# A minibinder against a PadR family transcriptional regulator

Target, a PadR family transcriptional regulator from Bacillales: MTRLMVLGLLKKQPMSGYEIQRFLQLDHVNQWAEILPGSIYHALKKLESESYIEIDTIEHTGNRAKATYIITDQGEQEYARLIEESLSRPSLVFPTDIYTALLFHGDLAREQVLIAVESQIDLIRKKYDETRTAQAEQNDLSDEEVLIFDHMYSLFKAHLKLLNGIRLYIQRNKK

Starting binder, 81 residues: MSNEELRDIFIDLLERASADHLRELYRQMRDFFGGGDDDDDDDDFGDFTLEELRIIFADASDFMPNDELEEAIRKLRRILR

Structure prediction before any mutation:
Amino acid sequence: MTRLMVLGLLKKQPMSGYEIQRFLQLDHVNQWAEILPGSIYHALKKLESESYIEIDTIEHTGNRAKATYIITDQGEQEYARLIEESLSRPSLVFPTDIYTALLFHGDLAREQVLIAVESQIDLIRKKYDETRTAQAEQNDLSDEEVLIFDHMYSLFKAHLKLLNGIRLYIQRNKK
Amino acid sequence: MSNEELRDIFIDLLERASADHLRELYRQMRDFFGGGDDDDDDDDFGDFTLEELRIIFADASDFMPNDELEEAIRKLRRILR
Repeated sequence: MTRLMVLGLLKKQPMSGYEIQRFLQLDHVNQWAEILPGSIYHALKKLESESYIEIDTIEHTGNRAKATYIITDQGEQEYARLIEESLSRPSLVFPTDIYTALLFHGDLAREQVLIAVESQIDLIRKKYDETRTAQAEQNDLSDEEVLIFDHMYSLFKAHLKLLNGIRLYIQRNKK
Repeated sequence: MSNEELRDIFIDLLERASADHLRELYRQMRDFFGGGDDDDDDDDFGDFTLEELRIIFADASDFMPNDELEEAIRKLRRILR
């Protein structure tokens, strides 16, 4: 995912690692993509070694070098291939850890299960609110971006329904 | 201290560090930096030069709140001892 993101950004314009990191920190993409600084620089180094990108300019500010990268013709072909590959891969993911825990939760104290479930509910509610805020701050969202946000909300709601169901079941068993 | 003052301190420390020092700092800050999709710890960071590591840390410092920057400074000082 990081390689495709980096190539996609560089297809729009030449960018440095700093500029890519800045874009990902400020863009709504950070709501669903967990692309950390090390991943960006690693991808840049690897993509360059594979000739998918190249250094366009190098600027020296003080004692630091800033390399601006540009996508190559080979990189544009790889970009198109990665899009097709990503769309063709199976993409449905189930939260199997919590499913498995549900099968065996009776072996853990009720209070420990409730604490864990309530903590997850709070985390998801916080993330839902953050995602809503991020969407509201965006202008000119594409149809694709709206579909992504709508899918994220559906996932939050589905997971909350499961967690609330567990909480209610456990609460009823010890009154 | 201000975020700018903390960044200046951190950058000064980066200039005194070796590549091995910065690889160790990276390992201690894995939660912030990540490692892409290589969970293997296969030493891809051994391919970064000292200058590249300095750039990575200096660039990232612009995105650190004060508490993370203070911790990075503490860690790097301890590594440099």

The site took in the target helix bearing Tyr18, Gln21, Arg22 and Gln25, the helix running from Pro37 to Lys46, and strand residues Arg64 and Ala65. In the starting model, the binder's helix 2 met target Pro37 and Gly38, the following loop lay against target His42 and Lys45, and helix 3 reached across target Tyr41 to Tyr18. All structures here, and all gains, losses and ties in binding, were computed rather than measured.

Each step was made on the running best. Mutations always refer to the binder.

## Step 1: Ser2Thr + Gly36Pro + Ile56Val

Predicted affinity stayed about level with the running best, and the mutations were not kept. Val56, one carbon smaller than isoleucine, still packed on target Tyr41. Pro36 met target His42, where glycine had only grazed Ser39, and position 2 stayed off the interface. New contacts from binder Gly35 and Ala60 may have been offset by binder Tyr26 leaving target Gly38.

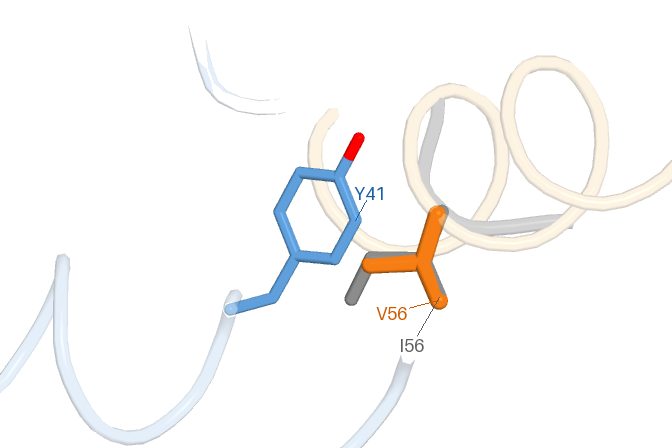
Ile56Val beside target Tyr41, with the old side chain gray, the new one orange and target residues blue. Each close-up shows one of several predicted models, with close polar atoms joined by dashes; some don't hold up in repeat predictions, and the text doesn't count them.

## Step 2: Tyr26Val + Phe33Leu + Phe63Arg

This variant was expected to bind less tightly than the running best and was dropped. It could not be placed reliably on the target. Three aromatic rings went at once: Tyr26 had rested on target Gly38, Phe33 on Pro37, and Phe63 among Tyr18, Gln21, Arg22 and Gln25. Arginine at 63 would also bring a positive charge near target Arg22.

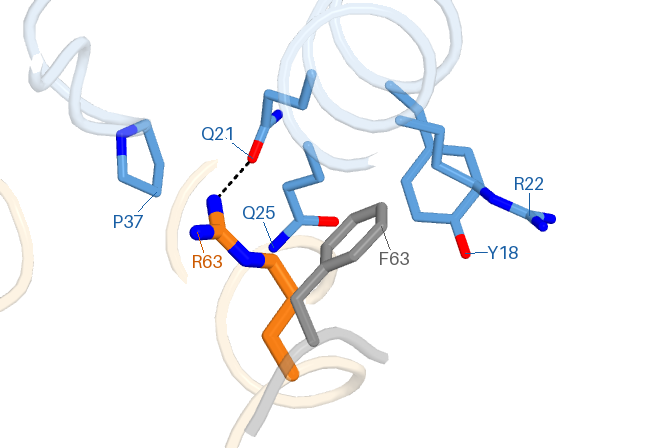
Phe63Arg with target Tyr18, Gln21, Arg22, Gln25 and Pro37.

## Step 3: Glu15Tyr + Phe33Glu + Phe48Trp

Predicted affinity fell sharply, and the running best stood. No dependable pose emerged. Glu15 had only brushed target Asn63, so the phenylalanines were likelier causes. Glutamate put a charge where Phe33 had covered nonpolar target Pro37, and tryptophan may have been too bulky for Phe48's place among target Tyr41, His42 and Lys45.

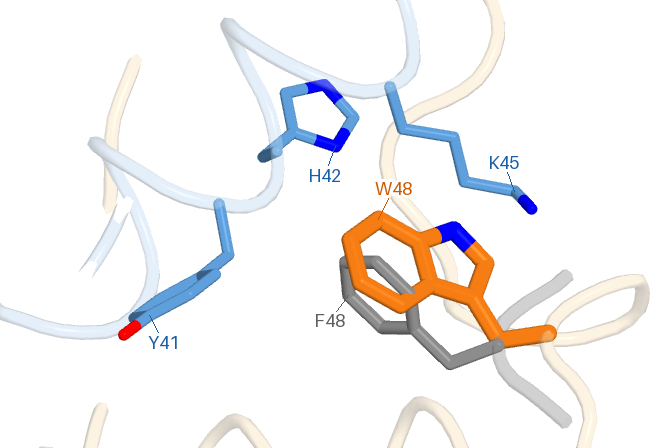
Phe48Trp with target Tyr41, His42 and Lys45.

## Step 4: Phe48Trp + Glu52Arg + Asp59Asn

The modelled interaction lost much of its strength, and the variant was discarded. Its placement was uncertain. Besides enlarging residue 48, it replaced Glu52, the salt-bridge partner of target Lys45, with a residue likely to repel that lysine. It also neutralized Asp59, which had packed on target Tyr18 and hydrogen-bonded to Tyr41.

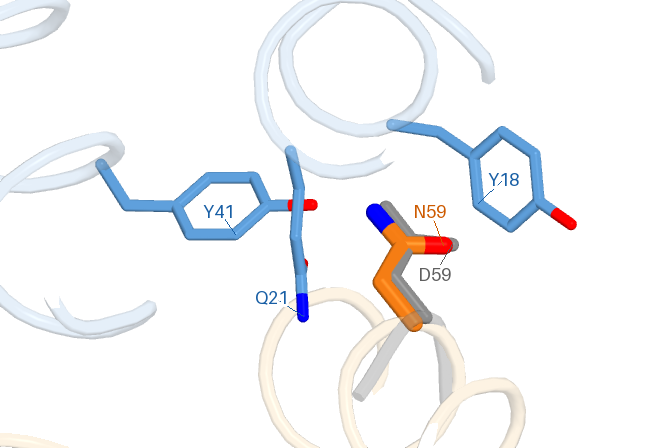
Asp59Asn, laid onto the earlier design's pose, with target Tyr18, Gln21 and Tyr41.

## Step 5: Gly36Pro + Asn66Asp + Glu68Val

With these mutations the binder was predicted to bind better, and it became the running best. None of the new residues touched the target steadily, so the contacts did little to explain the gain. Elsewhere, binder Phe45 settled on target Gly38 as Tyr26 left it. Proline might have stiffened the glycine-rich loop, although it had accompanied no net gain in step 1.

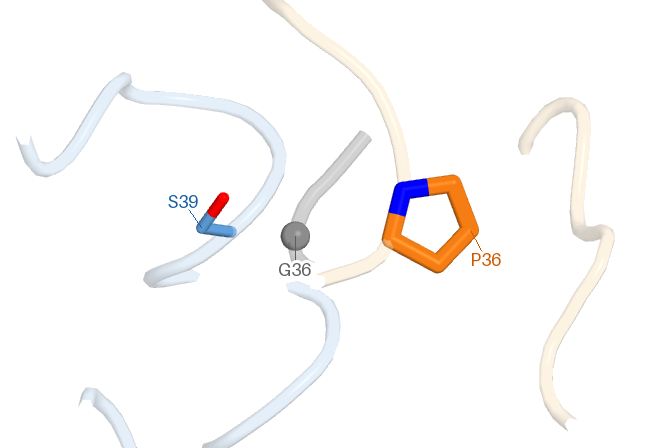
Gly36Pro near target Ser39.

## Step 6: Ile11Val + Asp41Gly + Ala60Thr

In the modelled complex this variant bound more favorably, and it took over as the running best. Ala60 had scarcely reached target Gln21, whereas Thr60 hydrogen-bonded to it and packed on Pro37. Threonine's hydroxyl and methyl suit such a mixed polar and nonpolar spot, making it the likeliest contributor. Positions 11 and 41 gave up only glancing contacts, and binder Phe32 loosened from target Pro37.

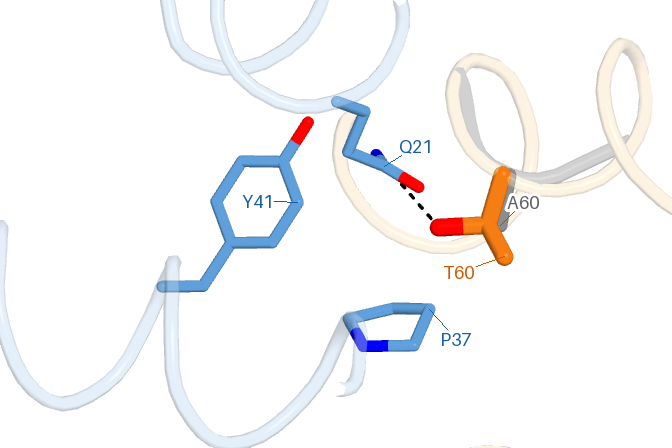
Ala60Thr with target Gln21, Pro37 and Tyr41.

## Step 7: Pro36Gly + Gly41Asp + Thr60Ala

Predicted affinity was greatly diminished, and these reversions were not adopted. Ala60 lost both the hydrogen bond to target Gln21 and the packing on Pro37. Pro36, which by now lay against target His42, lost that contact as glycine, and binder Phe45 left the histidine too. Renewed packing by binder Phe32 and Asp59 evidently did not compensate.

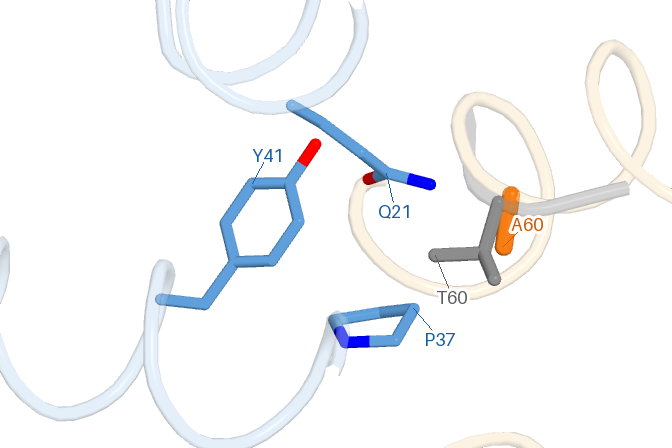
Thr60Ala with target Gln21, Pro37 and Tyr41.

## Step 8: Asp40Asn + Ile56Glu + Ala58Met

This variant was expected to bind far less tightly and was set aside. The model found no trustworthy arrangement. Asp40 had made no steady contact, and Ala58 only a faint one with target Arg64. Ile56 had packed on target Tyr41, where burying a carboxylate would probably be costly, though the longer Met58 could also have interfered.

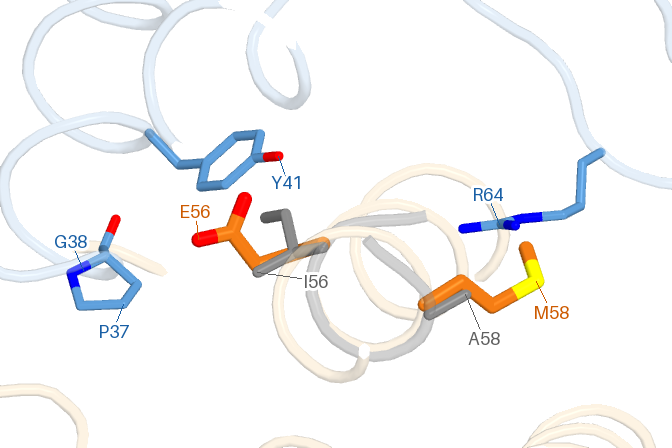
Ile56Glu and Ala58Met, laid onto the earlier design's pose, with target Pro37, Gly38, Tyr41 and Arg64.

## Step 9: Phe32Tyr + Asp37Asn + Phe48Ile

Computed affinity went down, leaving the running best in place. Ile48 merely grazed target Lys45, where the phenyl ring had packed on Tyr41, His42 and Lys45, suggesting that hydrophobicity alone was not enough. Asn37 lost aspartate's hydrogen bonds to target Thr2, while Tyr32 stayed as peripheral as Phe32. Binder Gly35 and Phe45 also lost their hold on the target.

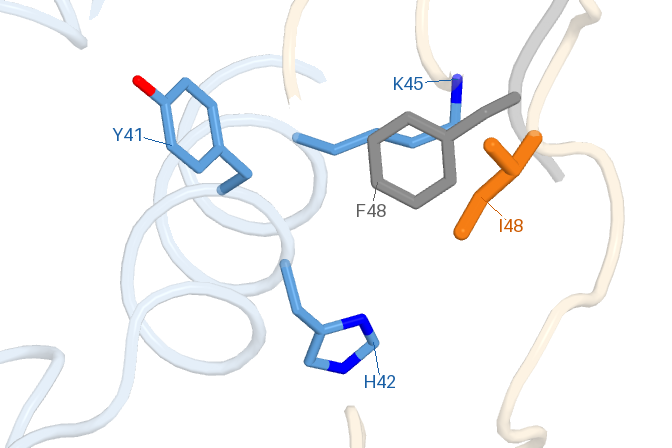
Phe48Ile with target Tyr41, His42 and Lys45.

## Step 10: Gly34Asn + Glu51Ile + Asp59Tyr

The predicted interaction weakened greatly, and the mutations were not kept. In the running best, Asp59 hydrogen-bonded to target Tyr41 and formed a salt bridge with Arg64. Tyr59 still packed on target Tyr18 and reached the Ala65 backbone, but lost both of those polar links, a plausible cost. Positions 34 and 51 made marginal contact at most, although neighboring Gly35 and Pro36 lost theirs with target Ser39 and His42.

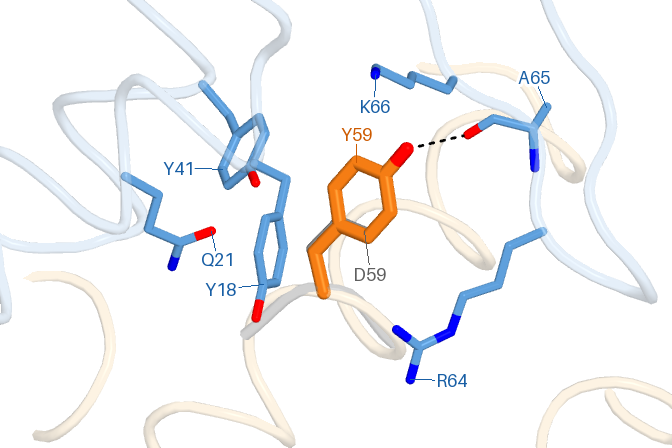
Asp59Tyr with target Tyr18, Gln21, Tyr41, Arg64, Ala65 and Lys66.

## Step 11: Phe48Asp + Asp62Ile + Phe63Leu

With these mutations the binder was predicted to bind much worse, and it was dropped. No clear binding mode remained. Asp48 put a small charged group in place of a well-packed ring, Ile62 could not supply aspartate's hydrogen bond to target Tyr18, and Leu63 offered less surface to that tyrosine's helix. Their separate costs could not be told apart.

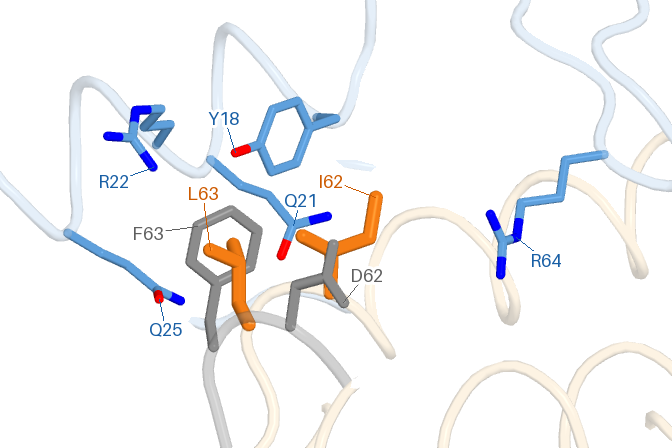
Phe63Leu and Asp62Ile with target Tyr18, Gln21, Arg22, Gln25 and Arg64.

## Step 12: Phe33Trp + Ile56Val + Thr60Ala

The modelled complex was far less favorable, so the running best stayed. Trp33 kept the packing on target Pro37 and the backbone hydrogen bond to Gly38, and Val56 stayed on Tyr41. Ala60 touched target Pro37 but could not hydrogen-bond to Gln21. That loss, shared with step 7, pointed toward the threonine hydroxyl, though strain from the larger Trp33 was also possible.

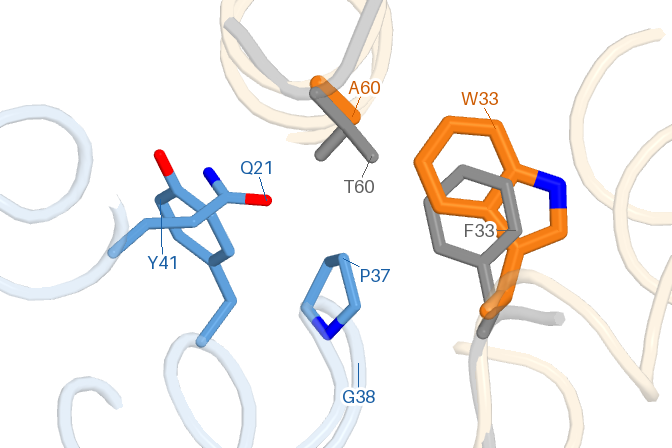
Phe33Trp and Thr60Ala with target Gln21, Pro37, Gly38 and Tyr41.

## Step 13: Gly34Ala + Phe48Ser + Ala58Met

Predicted affinity dropped steeply, and the variant was not carried forward. Its position on the target was unresolved. Serine would leave most of Phe48's space against target Tyr41, His42 and Lys45 empty. Gly34 and Ala58 had touched the target only lightly, but enlarging them could have added to the loss.

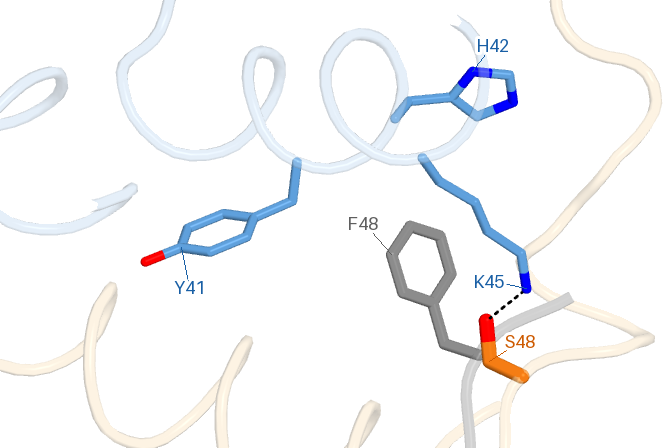
Phe48Ser with target Tyr41, His42 and Lys45.

## Step 14: Asp37Asn + Phe45Arg + Ile55Leu

This variant was expected to bind about as tightly as the running best, which was retained. Asn37 again let go of target Thr2, Arg45 gave up phenylalanine's packing on Gly38 and His42, and Leu55 packed on Tyr41 instead of Ala65. These loop contacts thus seemed dispensable, or were balanced by new packing from helix 3. That made Phe48Ile the stronger suspect in step 9.

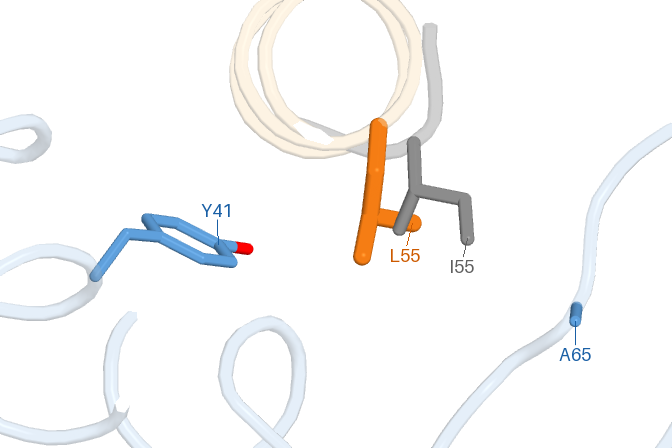
Ile55Leu with target Tyr41 and Ala65.

## Step 15: Gly34Ser + Phe48Tyr + Phe63Tyr

Computed affinity went far down, and the mutations were discarded. The binder could not be positioned with confidence. Each phenylalanine gained only a hydroxyl, which may have found no room or partner beside target Tyr41 or Tyr18. Alternatively, the loop may have needed glycine's flexibility at 34, a position also changed in steps 10 and 13.

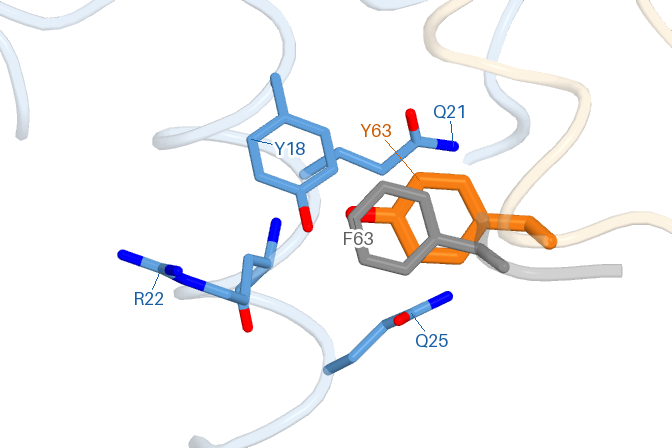
Phe63Tyr with target Tyr18, Gln21, Arg22 and Gln25.

## Step 16: Phe32Leu + Phe45Leu + Asp59Ile

The predicted interaction lost a great deal of strength, and the running best was unchanged. No reliable complex was obtained. Phe32 had been peripheral and Phe45 had been replaced without net loss in step 14. Suspicion therefore fell on Ile59, which could neither hydrogen-bond to target Tyr41 nor pair with Arg64.

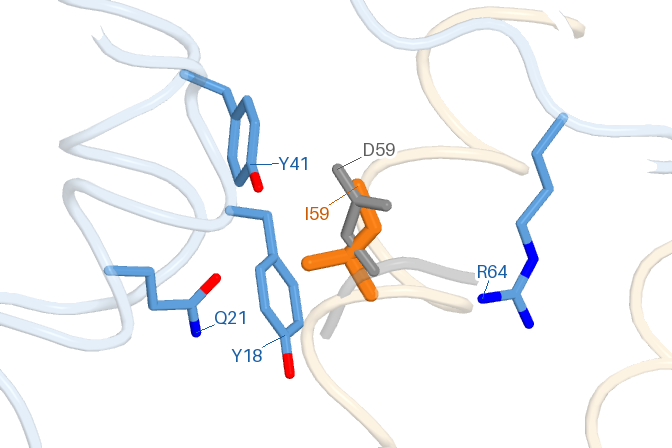
Asp59Ile with target Tyr18, Gln21, Tyr41 and Arg64.

## Step 17: Val11Ile + Phe45Met + Ile56Val

With these mutations the binder was predicted to bind better, and it became the running best. Flexible Met45 kept the packing on target His42 but not Gly38, Val56 stayed on Tyr41, and the restored Ile11 brushed Asn63 and Arg64. The clearer gains lay elsewhere: binder Glu15 packed on target Asn63, Tyr26 hydrogen-bonded to His42, and Glu52 packed on Lys45. A subtle reseating seemed likely, with no single mutation clearly responsible.

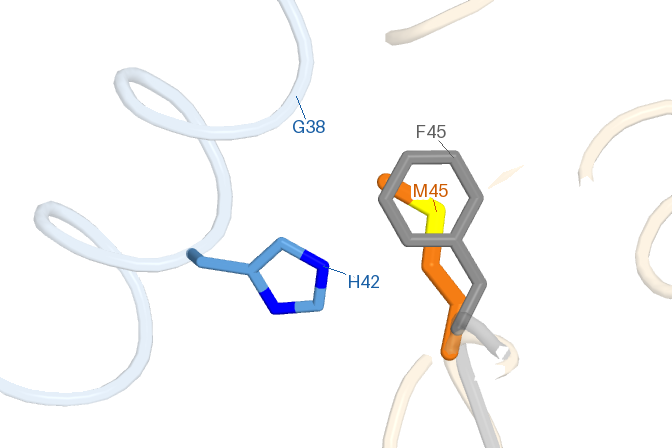
Phe45Met with target Gly38 and His42.

## The resulting design

The best design overall came from step 17: MSNEELRDIFIDLLERASADHLRELYRQMRDFFGGPDDDDGDDDMGDFTLEELRIVFADTSDFMPDDVLEEAIRKLRRILR

It differed from the start by Gly36Pro + Asp41Gly + Phe45Met + Ile56Val + Ala60Thr + Asn66Asp + Glu68Val. It was predicted to bind far better than the starting binder, with a confidently modelled interface.

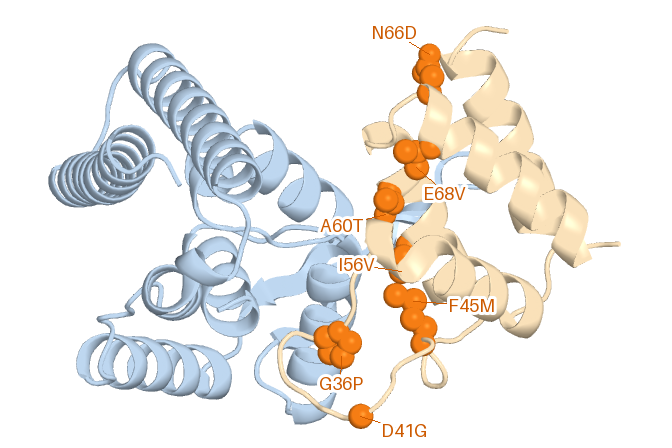
The whole final complex, with the target pale blue, the binder pale orange and side chains that differ from the start as orange spheres.

## What the target wants from a binder

Because mutations always came in groups, these preferences are inferences. The predictions favored phenylalanine at three binder positions: 33 on target Pro37, 48 among Tyr41, His42 and Lys45, and 63 against Tyr18, Gln21, Arg22 and Gln25. Every variant replacing one of them fared worse, even with another aromatic residue.

Around these rings, the predictions favored Asp59 for hydrogen bonding to target Tyr41, Thr60 for bridging Gln21 and Pro37, Asp62 beside Tyr18 and Arg64, and Glu52 opposite Lys45. Position 56 suited a branched hydrophobic residue, valine or isoleucine, on target Tyr41. Loop positions 37 and 45 appeared more tolerant, while Gly34 and Pro36 seemed worth keeping.

The predictions argued against putting charge at 33, 48, 56 or 63, removing the acids at 52, 59 or 62, enlarging Ala58, and trimming Thr60 to alanine.